A binder for this site has to solve a mixed chemical problem. The target offers a greasy patch between helices, suited to oily and aromatic side chains, but rings it with acids, bases and polar groups that penalize an unmatched charge. How can one small surface satisfy both?

The target is a DUF1798 family protein from Aliicoccus persicus, and the binder is a nanobody of 115 residues. The structures and the effects on binding alike are a prediction model's reasonable guesses, not laboratory measurements. Each chain is numbered sequentially.

Target sequence: MMSRKYNYTHYFKLLDEVNQRYARMRDGYQYDFKREIEPFLQSSVKIIDDILQVRTDERFTEPSKEKLISTFNEVIMSCHAERMSLKLFTEQTKYINVWLKHIESNRL

Starting nanobody: QVQLVESGGGLVQAGGSLRLSCAASGFTISDAYMAWYRQAPGKEREWVAAILGDDSDAKYADSVKGRFTISRDNAKNTVYLQMNSLKPEDTAVYYCYVYYIRLYWGQGTQVTVSA

Predicted structure:
């Protein structure tokens, strides 16, 4: 119980995987949905469920958590999209990283 | 309270067309990854098409490229699969699939393409 609250490694690993998948897609790789995308979505759900349990504070409010989760959900999907804008993807992943660092630093 | 209701299946001659609909409730489809899968008798369920991000970024399985078109109508909260130039090998139960925080499946709609 306490160890889950202080271990945020899985959040950053998910973001790292999103970034790696986006980079590979930009290099021309086409993901197979059944073998590569679907299992990733299934594993991502578990991590997003864990983020739902993260506590709020004065800065990280329930609306901020909702936006973090929706933004994370979007990049989990769009990292496989051939037409996903580099600018938008970079802004969204940077936004996610800022909140993940806040969550970790404040042991939320 | 997420519900996915497929419709539009039926029996059609080879070369014909059908449009499948997936009406969603309990979430806004513009925020979701929406896809179609199909399962032929005795085979594994296979991916057919997906909308990733906006409508301009649709993806298709090789077996349906150029024949099928996925689209959505955000005002009706509905995803479509337009199936043209249908072949007997397209015969299957077609399922709507949604990723929105959780994974959701519809109950399926039967498509049968006769020679």
């Amino acid at each position: 119980m306490m160890s889950r609250k202080y271990n945020y490694t899985h959040y950053f690993k998910l973001l790292d995987e999103v970034n790696q998948r986006y980079a590979r897609m930009r290099d021309g790789y086409q993901y197979d949905f059944k073998r590569e995308i679907e299992p990733f979505l299934q594993s991502s759900v578990k991590i997003i469920d864990d983020i739902l349990q993260v506590r709020t504070d004065e800065r990280f409010t329930e609306p901020s958590k909702e936006k973090l989760i929706s933004t994370f959900n979007e990049v989990i999907m769009s990292c496989h999209a051939e037409r996903m804008s580099l600018k938008l993807f970079t802004e969204q992943t940077k936004y996610i990283n800022v909140w993940l660092k806040h969550i970790e630093s404040n042991r939320l | 309270q997420v519900q996915l209701v497929e419709s539009g299946g039926g029996l059609v001659q080879a070369g014909g067309s059908l449009r499948l609909s997936c009406a969603a409730s309990g979430f806004t489809i513009s925020d979701a990854y929406m896809a179609w899968y199909r399962q032929a008798p005795g085979k594994e369920r296979e991916w057919v098409a997906a909308i990733l991000g906006d409508d301009s970024d649709a993806k298709y399985a090789d077996s349906v490229k150029g024949r099928f078109t996925i689209s959505r109508d955000n005002a009706k909260n509905t995803v479509y699969l337009q199936m043209n130039s249908l072949k007997p090998e397209d015969t299957a139960v077609y399922y709507c699939y949604v990723y929105y925080i959780r994974l959701y499946w519809g109950q399926g709609t039967q498509v049968t393409v006769s020679a």

On the target, Phe33, Leu41, Val45, Ile76 and Met77 supply much of the grease; Glu38, Asp49, Glu74, Glu82, Lys34 and Arg83 supply charge. The nanobody meets them mainly through its three binding loops, CDR1, CDR2 and CDR3.

### Round 1: Asp57His and Tyr99Trp

Problem: In the starting design, Asp57 (CDR2) packs against target Ala81 and its side chain hydrogen-bonds to the backbone of Glu82. Tyr99 (CDR3) sits among Leu41, Val45, Ile76 and Met77 and hydrogen-bonds to Asn73. What happens with histidine at 57 and tryptophan at 99?

Solution: Predicted affinity decreases, so the starting design stays the best design so far. The model settles on no reliable placement for the pair, so the contacts cannot explain the loss. Tryptophan's extra size may be hard to fit at 99.

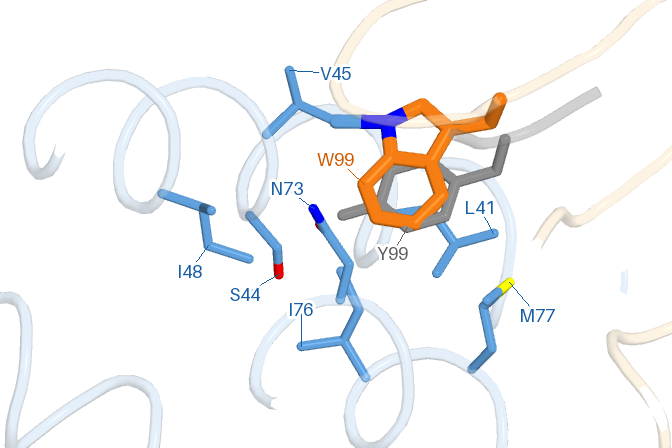
Tyr99Trp in close-up, with the old side chain gray, the new one orange and target residues, including Leu41, Asn73 and Met77, blue. In every panel, a dashed line is a polar contact in that particular model; the text follows the consensus of the predictions, so the two can differ.

### Round 2: Asp57Trp and Arg102Gln

Problem: Asp57 holds the same contacts as before, and Arg102 (CDR3) forms a salt bridge with target Asp49. How does the design fare with tryptophan at 57 and glutamine at 102?

Solution: The pair is predicted to impair binding, and neither substitution is kept. Again the pose is too uncertain to read contacts from. One plausible factor is that neutral glutamine cannot pair with the charge of Asp49.

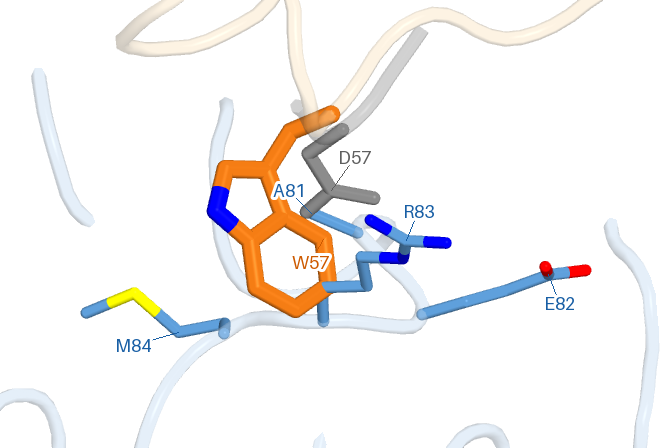
Asp57Trp laid onto the earlier design's pose, near target Ala81, Glu82 and Arg83.

### Round 3: Tyr33Ile and Asp54Arg

Problem: Tyr33 (CDR1) packs on target Phe33, Leu41 and Met77, while Asp54 (CDR2) has no steady contact. What do isoleucine at 33 and arginine at 54 do?

Solution: Together they are predicted to stabilize the complex by a large margin, and both are carried forward. Ile33 keeps all three of its predecessor's contacts, and Arg54 still has no steady one. Nearby, Ala35 and Leu52 now pack on Phe33 and Trp47 on Lys34, though Asp57 loses its hydrogen bond to Glu82. Swapping an acid for a base probably suits a target surface rich in acids, but the round cannot divide the credit.

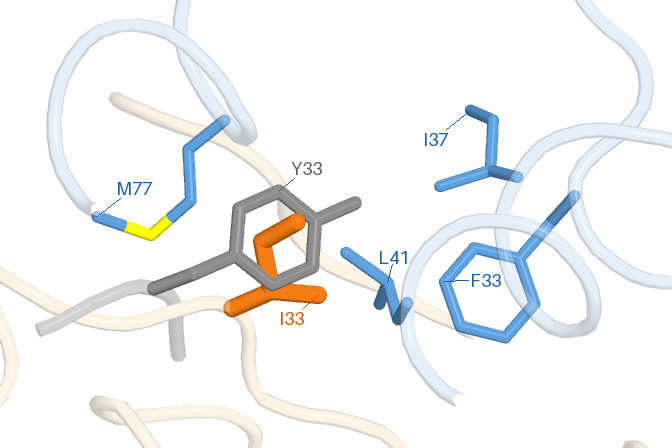
Tyr33Ile beside target Phe33, Ile37, Leu41 and Met77.

### Round 4: Asp31Ser and Tyr100Asn

Problem: Asp31 (CDR1) lightly touches target Asn73 and Met77, and Tyr100 (CDR3) grazes Asn73. Does exchanging them for serine and asparagine matter?

Solution: It is computed to be favorable, a plain gain, and both substitutions join the best design so far. Ser31 lies lightly against Glu74 and Met77, while Asn100 hydrogen-bonds to Asn73. Removing a negative charge near Glu74 may help, as may the new hydrogen bond; the two effects are not separated.

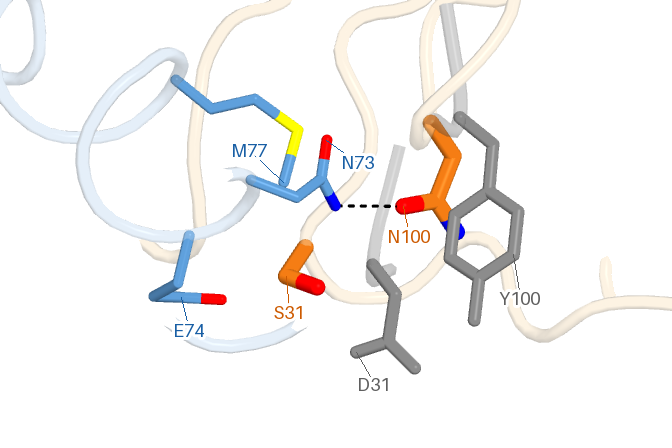
Asp31Ser and Tyr100Asn near target Asn73, Glu74 and Met77.

### Round 5: Tyr97Gln, Tyr99His and Arg102Lys

Problem: Tyr97 (CDR3) lightly touches target Phe33, Glu38 and Leu41. Tyr99 fills the greasy patch and bonds to Asn73, and Arg102 pairs with Asp49. Can glutamine, histidine and lysine take over?

Solution: Predicted affinity decreases sharply, and the best design so far is unchanged. Gln97 makes no steady contact, His99 keeps only Leu41 and Val45, and Lys102 merely brushes Val45 and Asp49. Asn100 also loses its bond to Asn73, although Asp57 regains one to the Glu82 backbone. Histidine, smaller and more polar than tyrosine, likely fills the patch less well.

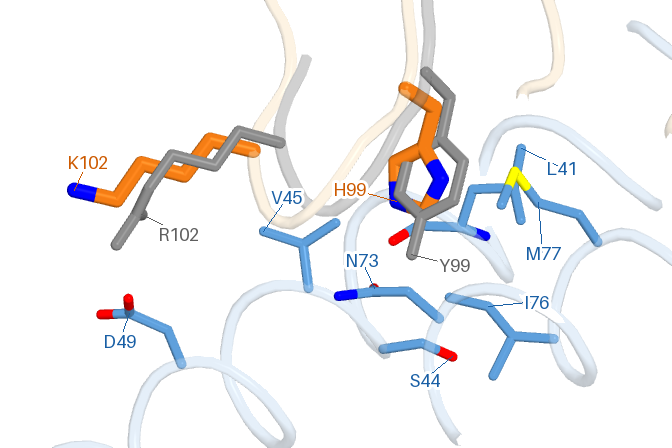
Tyr99His and Arg102Lys near target Leu41, Val45, Asp49 and Asn73.

### Round 6: Arg54Gly and Asn100Ile

Problem: In the best design so far, Arg54 now forms a salt bridge with target Glu74, and Asn100 hydrogen-bonds to Asn73. What follows from glycine at 54 and isoleucine at 100?

Solution: The combination is predicted to destabilize the complex strongly, and it is dropped. Gly54 has no steady contact, and Ile100 only skims Asn73 and Met77. Ile33 and Ala35 lose Phe33, and the backbone of Ile101 loses its bond to Asn73. Both new residues lack the polar group that made the earlier contact, which probably contributes.

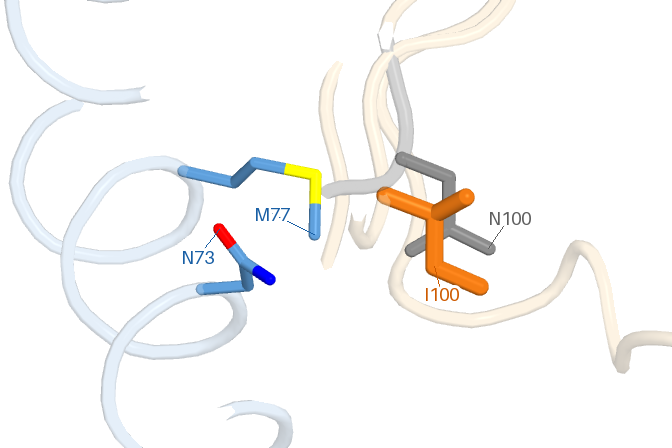
Asn100Ile beside target Asn73 and Met77.

### Round 7: Leu52Trp and Lys59Tyr

Problem: Leu52 (CDR2) packs on target Phe33 and Ile37. Lys59, also in CDR2, packs on Ile37 and hydrogen-bonds through its side chain to the backbone of Tyr31. Would two aromatic residues do better?

Solution: They are computed to be highly unfavorable, so leucine and lysine remain. Trp52 packs on Met77 and Ala81 instead, Tyr59 just reaches His80, and Ala35 loses Phe33. Tryptophan is probably too bulky to occupy leucine's place.

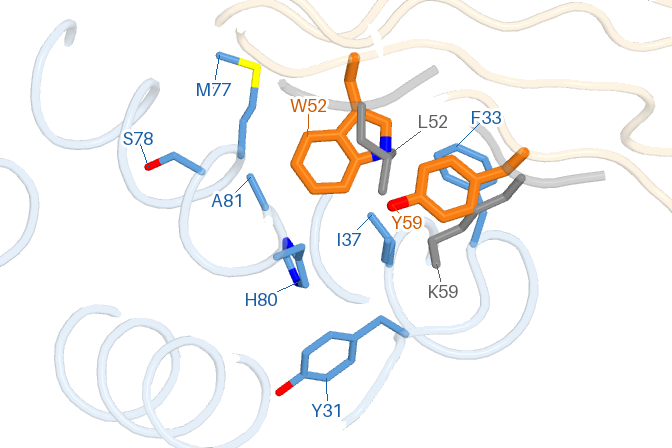
Leu52Trp and Lys59Tyr near target Phe33, Ile37, Met77 and His80.

### Round 8: Asn100Tyr and Arg102Gly

Problem: Asn100 hydrogen-bonds to target Asn73, and Arg102 pairs with Asp49. How much is lost by restoring tyrosine at 100 and placing glycine at 102?

Solution: Predicted affinity is essentially unchanged, and the best design so far stands. Tyr100 touches Asn73 only lightly, Gly102 sits loosely by Val45, and Tyr99 no longer packs on Met77. These losses do not explain an even result. Perhaps the two polar contacts are worth little, or one substitution offsets the other.

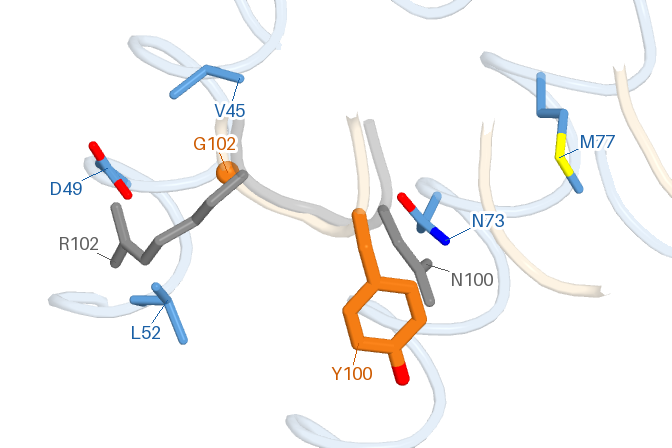
Asn100Tyr and Arg102Gly near target Val45, Asp49 and Asn73.

### Round 9: Ile33Trp and Ala35Tyr

Problem: Ile33 packs on target Phe33, Leu41 and Met77, and its CDR1 neighbor Ala35 packs on Phe33. Is there room for tryptophan and tyrosine?

Solution: The pair is predicted to impair binding severely, and neither is kept. No trustworthy pose emerges, so the cause stays open, though crowding by two large rings is a reasonable suspicion.

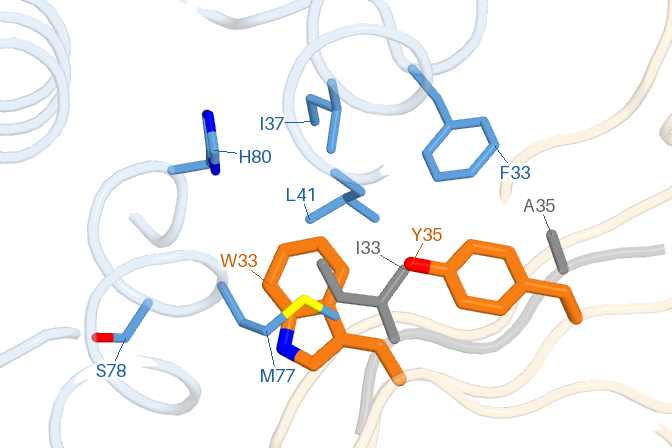
Ile33Trp and Ala35Tyr near target Phe33, Ile37, Leu41 and Met77.

### Round 10: Arg54Lys, Asp57Tyr and Tyr99Thr

Problem: Arg54 pairs with target Glu74, Asp57 lies close to the like charge of Glu82, and Tyr99 holds the greasy patch and Asn73. What is the effect of lysine, tyrosine and threonine at these positions?

Solution: There is a large predicted drop in affinity, and all three are set aside. The model gives no dependable view of the new contacts. Lysine keeps the positive charge at 54, so a likelier weakness is threonine, which lacks tyrosine's ring.

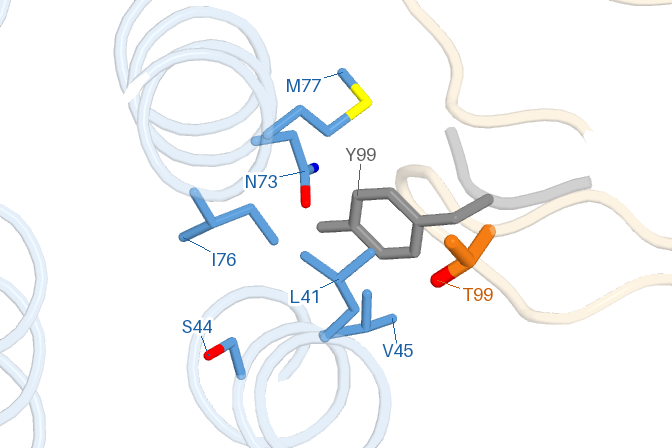
Tyr99Thr among target Leu41, Val45, Asn73, Ile76 and Met77.

### Round 11: Asp55Gln, Lys59Tyr and Tyr99Leu

Problem: Asp55 (CDR2) packs on target Arg83, Lys59 holds Ile37 and the Tyr31 backbone, and Tyr99 holds its usual patch. Can glutamine, tyrosine and leucine serve instead?

Solution: The trio is computed to be unfavorable, by a plain margin, and is not adopted. The whole binder shifts. Gln55 makes a backbone hydrogen bond to Arg83, Tyr59 packs on Phe33 and Ile37, and Leu99 reaches only Leu41 and Gln42. Tyr37 and Tyr97 gain hydrogen bonds to Lys34 and Glu38, while Ala35 loses Phe33 and Leu52 loses Ile37. Leucine is greasy, but it has neither tyrosine's ring nor its hydroxyl, a likely handicap.

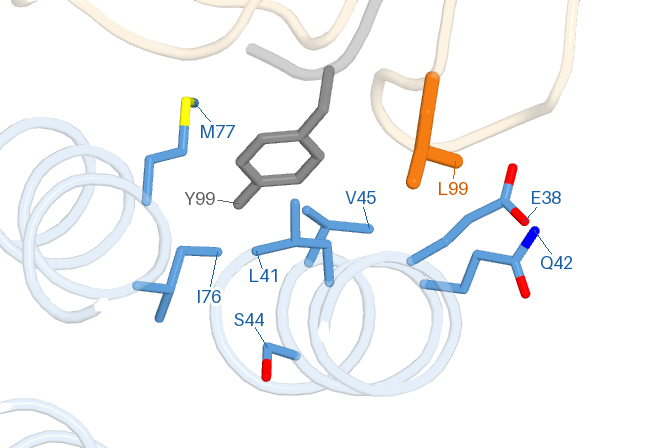
Tyr99Leu near target Leu41, Gln42, Val45 and Met77.

### Round 12: Leu52Ile, Tyr97His and Tyr99Thr

Problem: Leu52 packs on target Phe33 and Ile37, Tyr97 lightly touches Phe33, Glu38 and Leu41, and Tyr99 anchors CDR3. What do isoleucine, histidine and threonine change?

Solution: Binding is predicted to weaken greatly, and the best design so far keeps its residues. Ile52 packs on Met77 instead, His97 has no steady contact, and Thr99 only grazes Leu41 and Val45. Asp57 regains Ala81 and the Glu82 backbone, but Asn100 loses Asn73 and Ile101 loses Ile69. Small threonine probably leaves much of the patch uncovered.

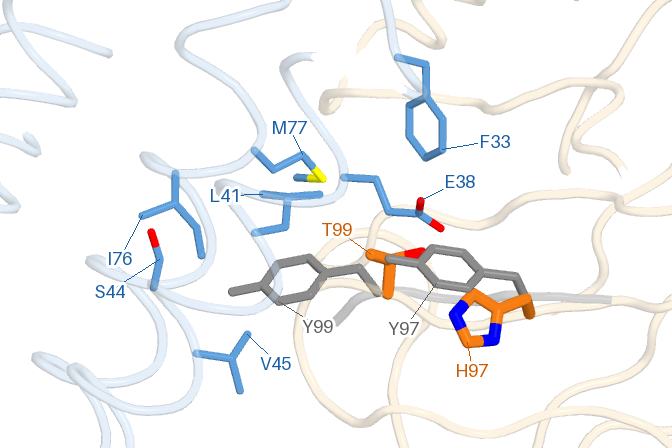
Tyr97His and Tyr99Thr near target Phe33, Glu38, Leu41 and Val45.

### Round 13: Asp57Trp and Tyr97Arg

Problem: Asp57 sits near the like charge of target Glu82, and Tyr97 lies lightly by Phe33, Glu38 and Leu41. Do tryptophan and arginine make better use of these places?

Solution: They are predicted to destabilize the complex by a wide margin, and are discarded. Arg97 does gain a salt bridge with Glu38, but Trp57 only brushes Ile37, His80 and Arg83. The binder shifts, Ile33 and Ala35 leave Phe33, and Leu52 leaves Ile37. The new charge pair apparently does not repay the lost greasy contacts.

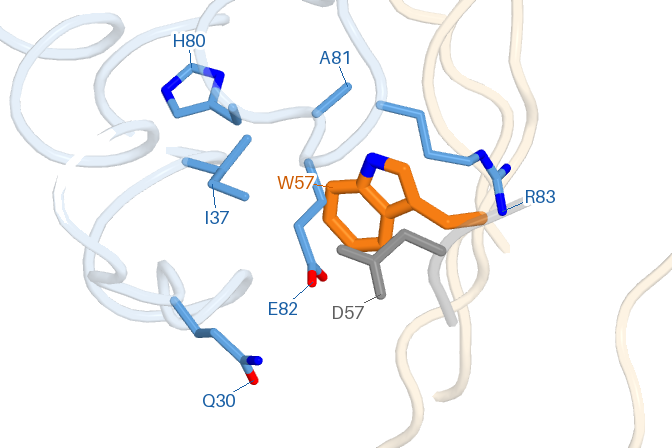
Asp57Trp near target Ile37, His80, Glu82 and Arg83.

### Round 14: Asp55Asn and Asn100Leu

Problem: Asp55 packs on target Arg83, and Asn100 hydrogen-bonds to Asn73. What happens with asparagine at 55 and leucine at 100?

Solution: Predicted affinity falls steeply, so both original residues stay. No pose is clear enough to show why. Asparagine does give up a negative charge beside Arg83, which may matter.

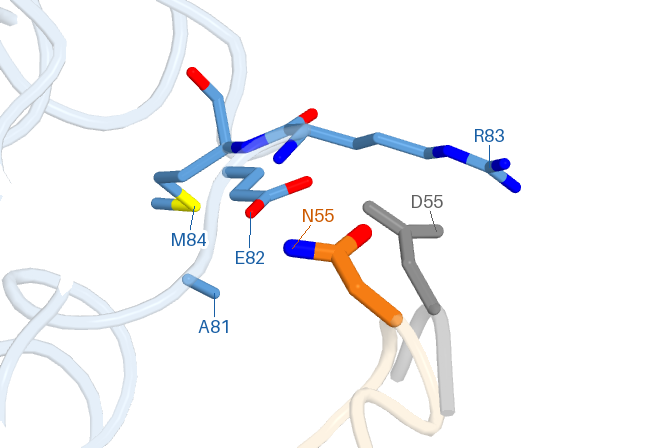
Asp55Asn near target Ala81, Glu82 and Arg83.

### Round 15: Asp57Glu and Ile101Glu

Problem: Asp57 faces the like charge of target Glu82. Ile101 (CDR3) packs on Ile69 and Asn73, with a backbone hydrogen bond to Asn73. What does glutamate do at both positions?

Solution: This is predicted to impair binding, plainly though not drastically, and neither glutamate is retained. Glu57 packs on Glu82 and bonds to its backbone, yet stays near its charge. Glu101 keeps its predecessor's contacts, and Tyr97 gains packing on Phe33 and Glu38. The contacts alone therefore do not account for the loss; a charge set against greasy Ile69 is a likely cost.

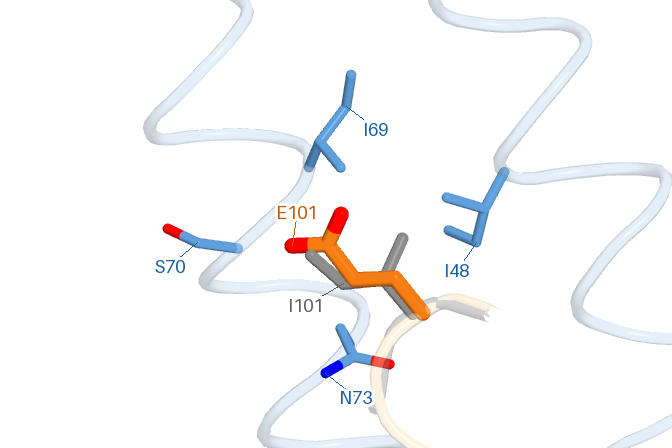
Ile101Glu near target Ile48, Ile69 and Asn73.

### Round 16: Asp57Thr, Ala58Thr and Leu103Ile

Problem: Asp57 remains close to target Glu82, Ala58 (CDR2) has no steady contact, and Leu103 (CDR3) packs on Gln42 and Val45. What do two threonines and an isoleucine bring?

Solution: Predicted affinity increases, a plain gain, and all three are carried forward. Thr57 lightly touches Glu82, Thr58 has no steady contact, and Ile103 packs just as leucine did. Asp55 now packs on Ala81 too, and its side chain bonds to the backbones of Glu82 and Arg83. Relief of the like charges at 57 is a likely contributor, though the round does not isolate it.

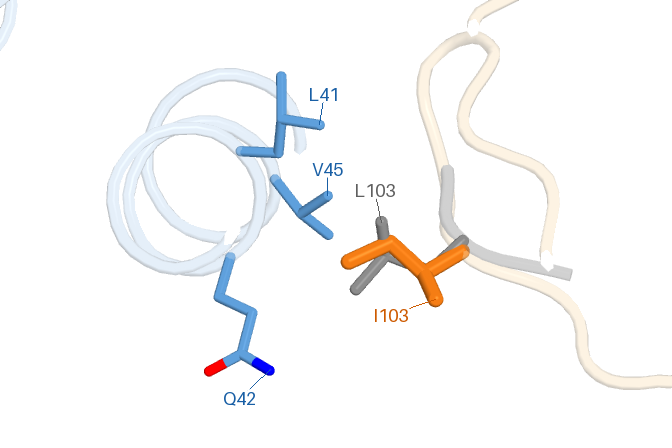
Leu103Ile beside target Leu41, Gln42 and Val45.

### Round 17: Asp55Val, Tyr99Ser and Ile101Val

Problem: Asp55 holds target Ala81, Glu82 and Arg83, Tyr99 fills the greasy patch and bonds to Asn73, and Ile101 packs on and bonds to Asn73. Can valine, serine and valine replace them?

Solution: The change is computed to be very unfavorable, and nothing is kept. Val55 retains only Arg83, Ser99 barely meets Leu41 and Met77, and Val101 lies loosely by Val45, Ile69 and Asn73. Asn100 loses its hydrogen bond as well. Valine cannot replace aspartate's side-chain hydrogen bonds, and serine is small for the patch; both probably count.

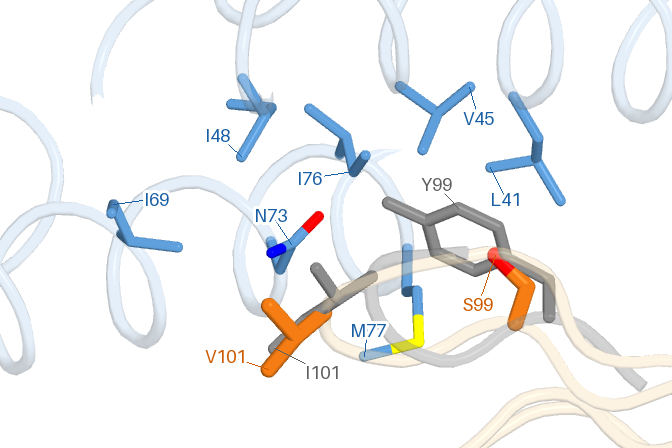
Tyr99Ser and Ile101Val near target Leu41, Val45, Ile69 and Asn73.

### Round 18: Ala50Gly and Tyr99Asn

Problem: Ala50 (CDR2) packs on target Phe33, and Tyr99 holds its patch. What is the result of glycine and asparagine?

Solution: A severe loss of affinity is predicted, and the best design so far is untouched. The new contacts cannot be read with confidence. Polar asparagine is probably a poor match for greasy surroundings.

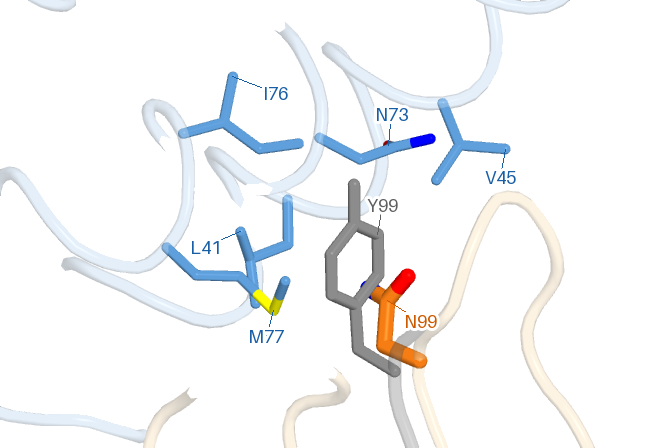
Tyr99Asn among target Leu41, Val45, Asn73 and Met77.

### Round 19: Ser31Tyr and Ala50Val

Problem: Ser31 lightly touches target Met77, and Ala50 packs on Phe33. Does added bulk at both positions help?

Solution: Binding is predicted to stay about level, so serine and alanine remain. Tyr31 still only grazes Met77, and Val50 still packs on Phe33. Ile33 and Leu52 lose Phe33, and Asp55 loses its bond to Arg83. Why these losses cost nothing overall is not evident from the contacts.

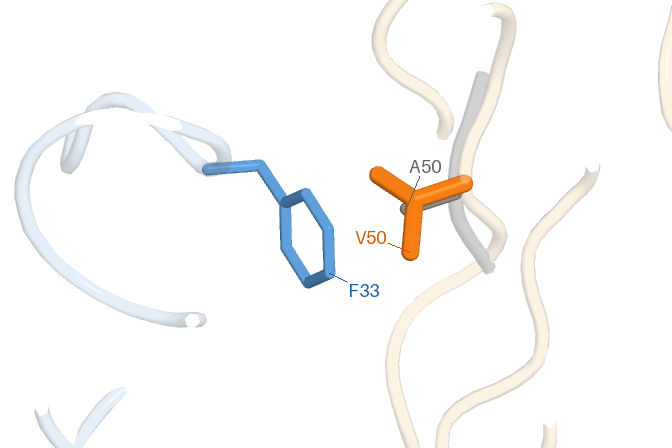
Ala50Val beside target Phe33.

### The design that emerges

The overall best is the design from round 16, with Ser31, Ile33, Arg54, Thr57, Thr58, Asn100 and Ile103. It is predicted to bind far better than the start.

Final nanobody: QVQLVESGGGLVQAGGSLRLSCAASGFTISSAIMAWYRQAPGKEREWVAAILGRDSTTKYADSVKGRFTISRDNAKNTVYLQMNSLKPEDTAVYYCYVYNIRIYWGQGTQVTVSA

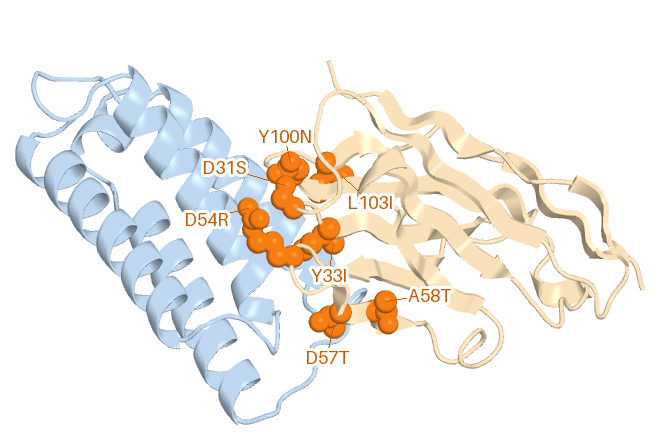
The whole final complex, target pale blue and binder pale orange, with side chains that differ from the start as orange spheres.

### What this target wants from a binder

The predictions favor a greasy, well-fitted core with charges matched around it. Tyr99 looks like the central anchor: tryptophan, histidine, threonine, leucine, serine and asparagine all appear in weaker designs, though always with partner substitutions. An aromatic ring with a polar group seems to suit the patch beside Asn73.

Around target Phe33, the predictions favor compact greasy residues: Ile33, Ala35 and Leu52. Larger rings at these positions appear only in losing combinations, apart from the starting Tyr33. Position 50 seems to accept alanine or valine. Ile101 is best left greasy, and isoleucine serves at 103.

At the rim, charge should oppose charge. Arg54 faces Glu74, and Asp55 suits Arg83 and the nearby backbone; every replacement tried at either position falls in a losing combination. At 57, beside Glu82, uncharged threonine is favored, while histidine, tryptophan, tyrosine and glutamate all sit in weaker designs. Lys59 is worth keeping, since tyrosine there loses twice in company.

Some positions remain uncertain. Arg102 pairs with Asp49, yet glycine there, alongside Tyr100, costs nothing in the predictions. Asn100 and tyrosine may be interchangeable, whereas isoleucine and leucine at 100 accompany large losses. Position 31 tolerates serine or tyrosine.

What to avoid, then, is shrinking or reshaping Tyr99, crowding Phe33, and placing acids beside Glu82 or Ile69. Because every round combines substitutions, these lessons are leads to test one change at a time.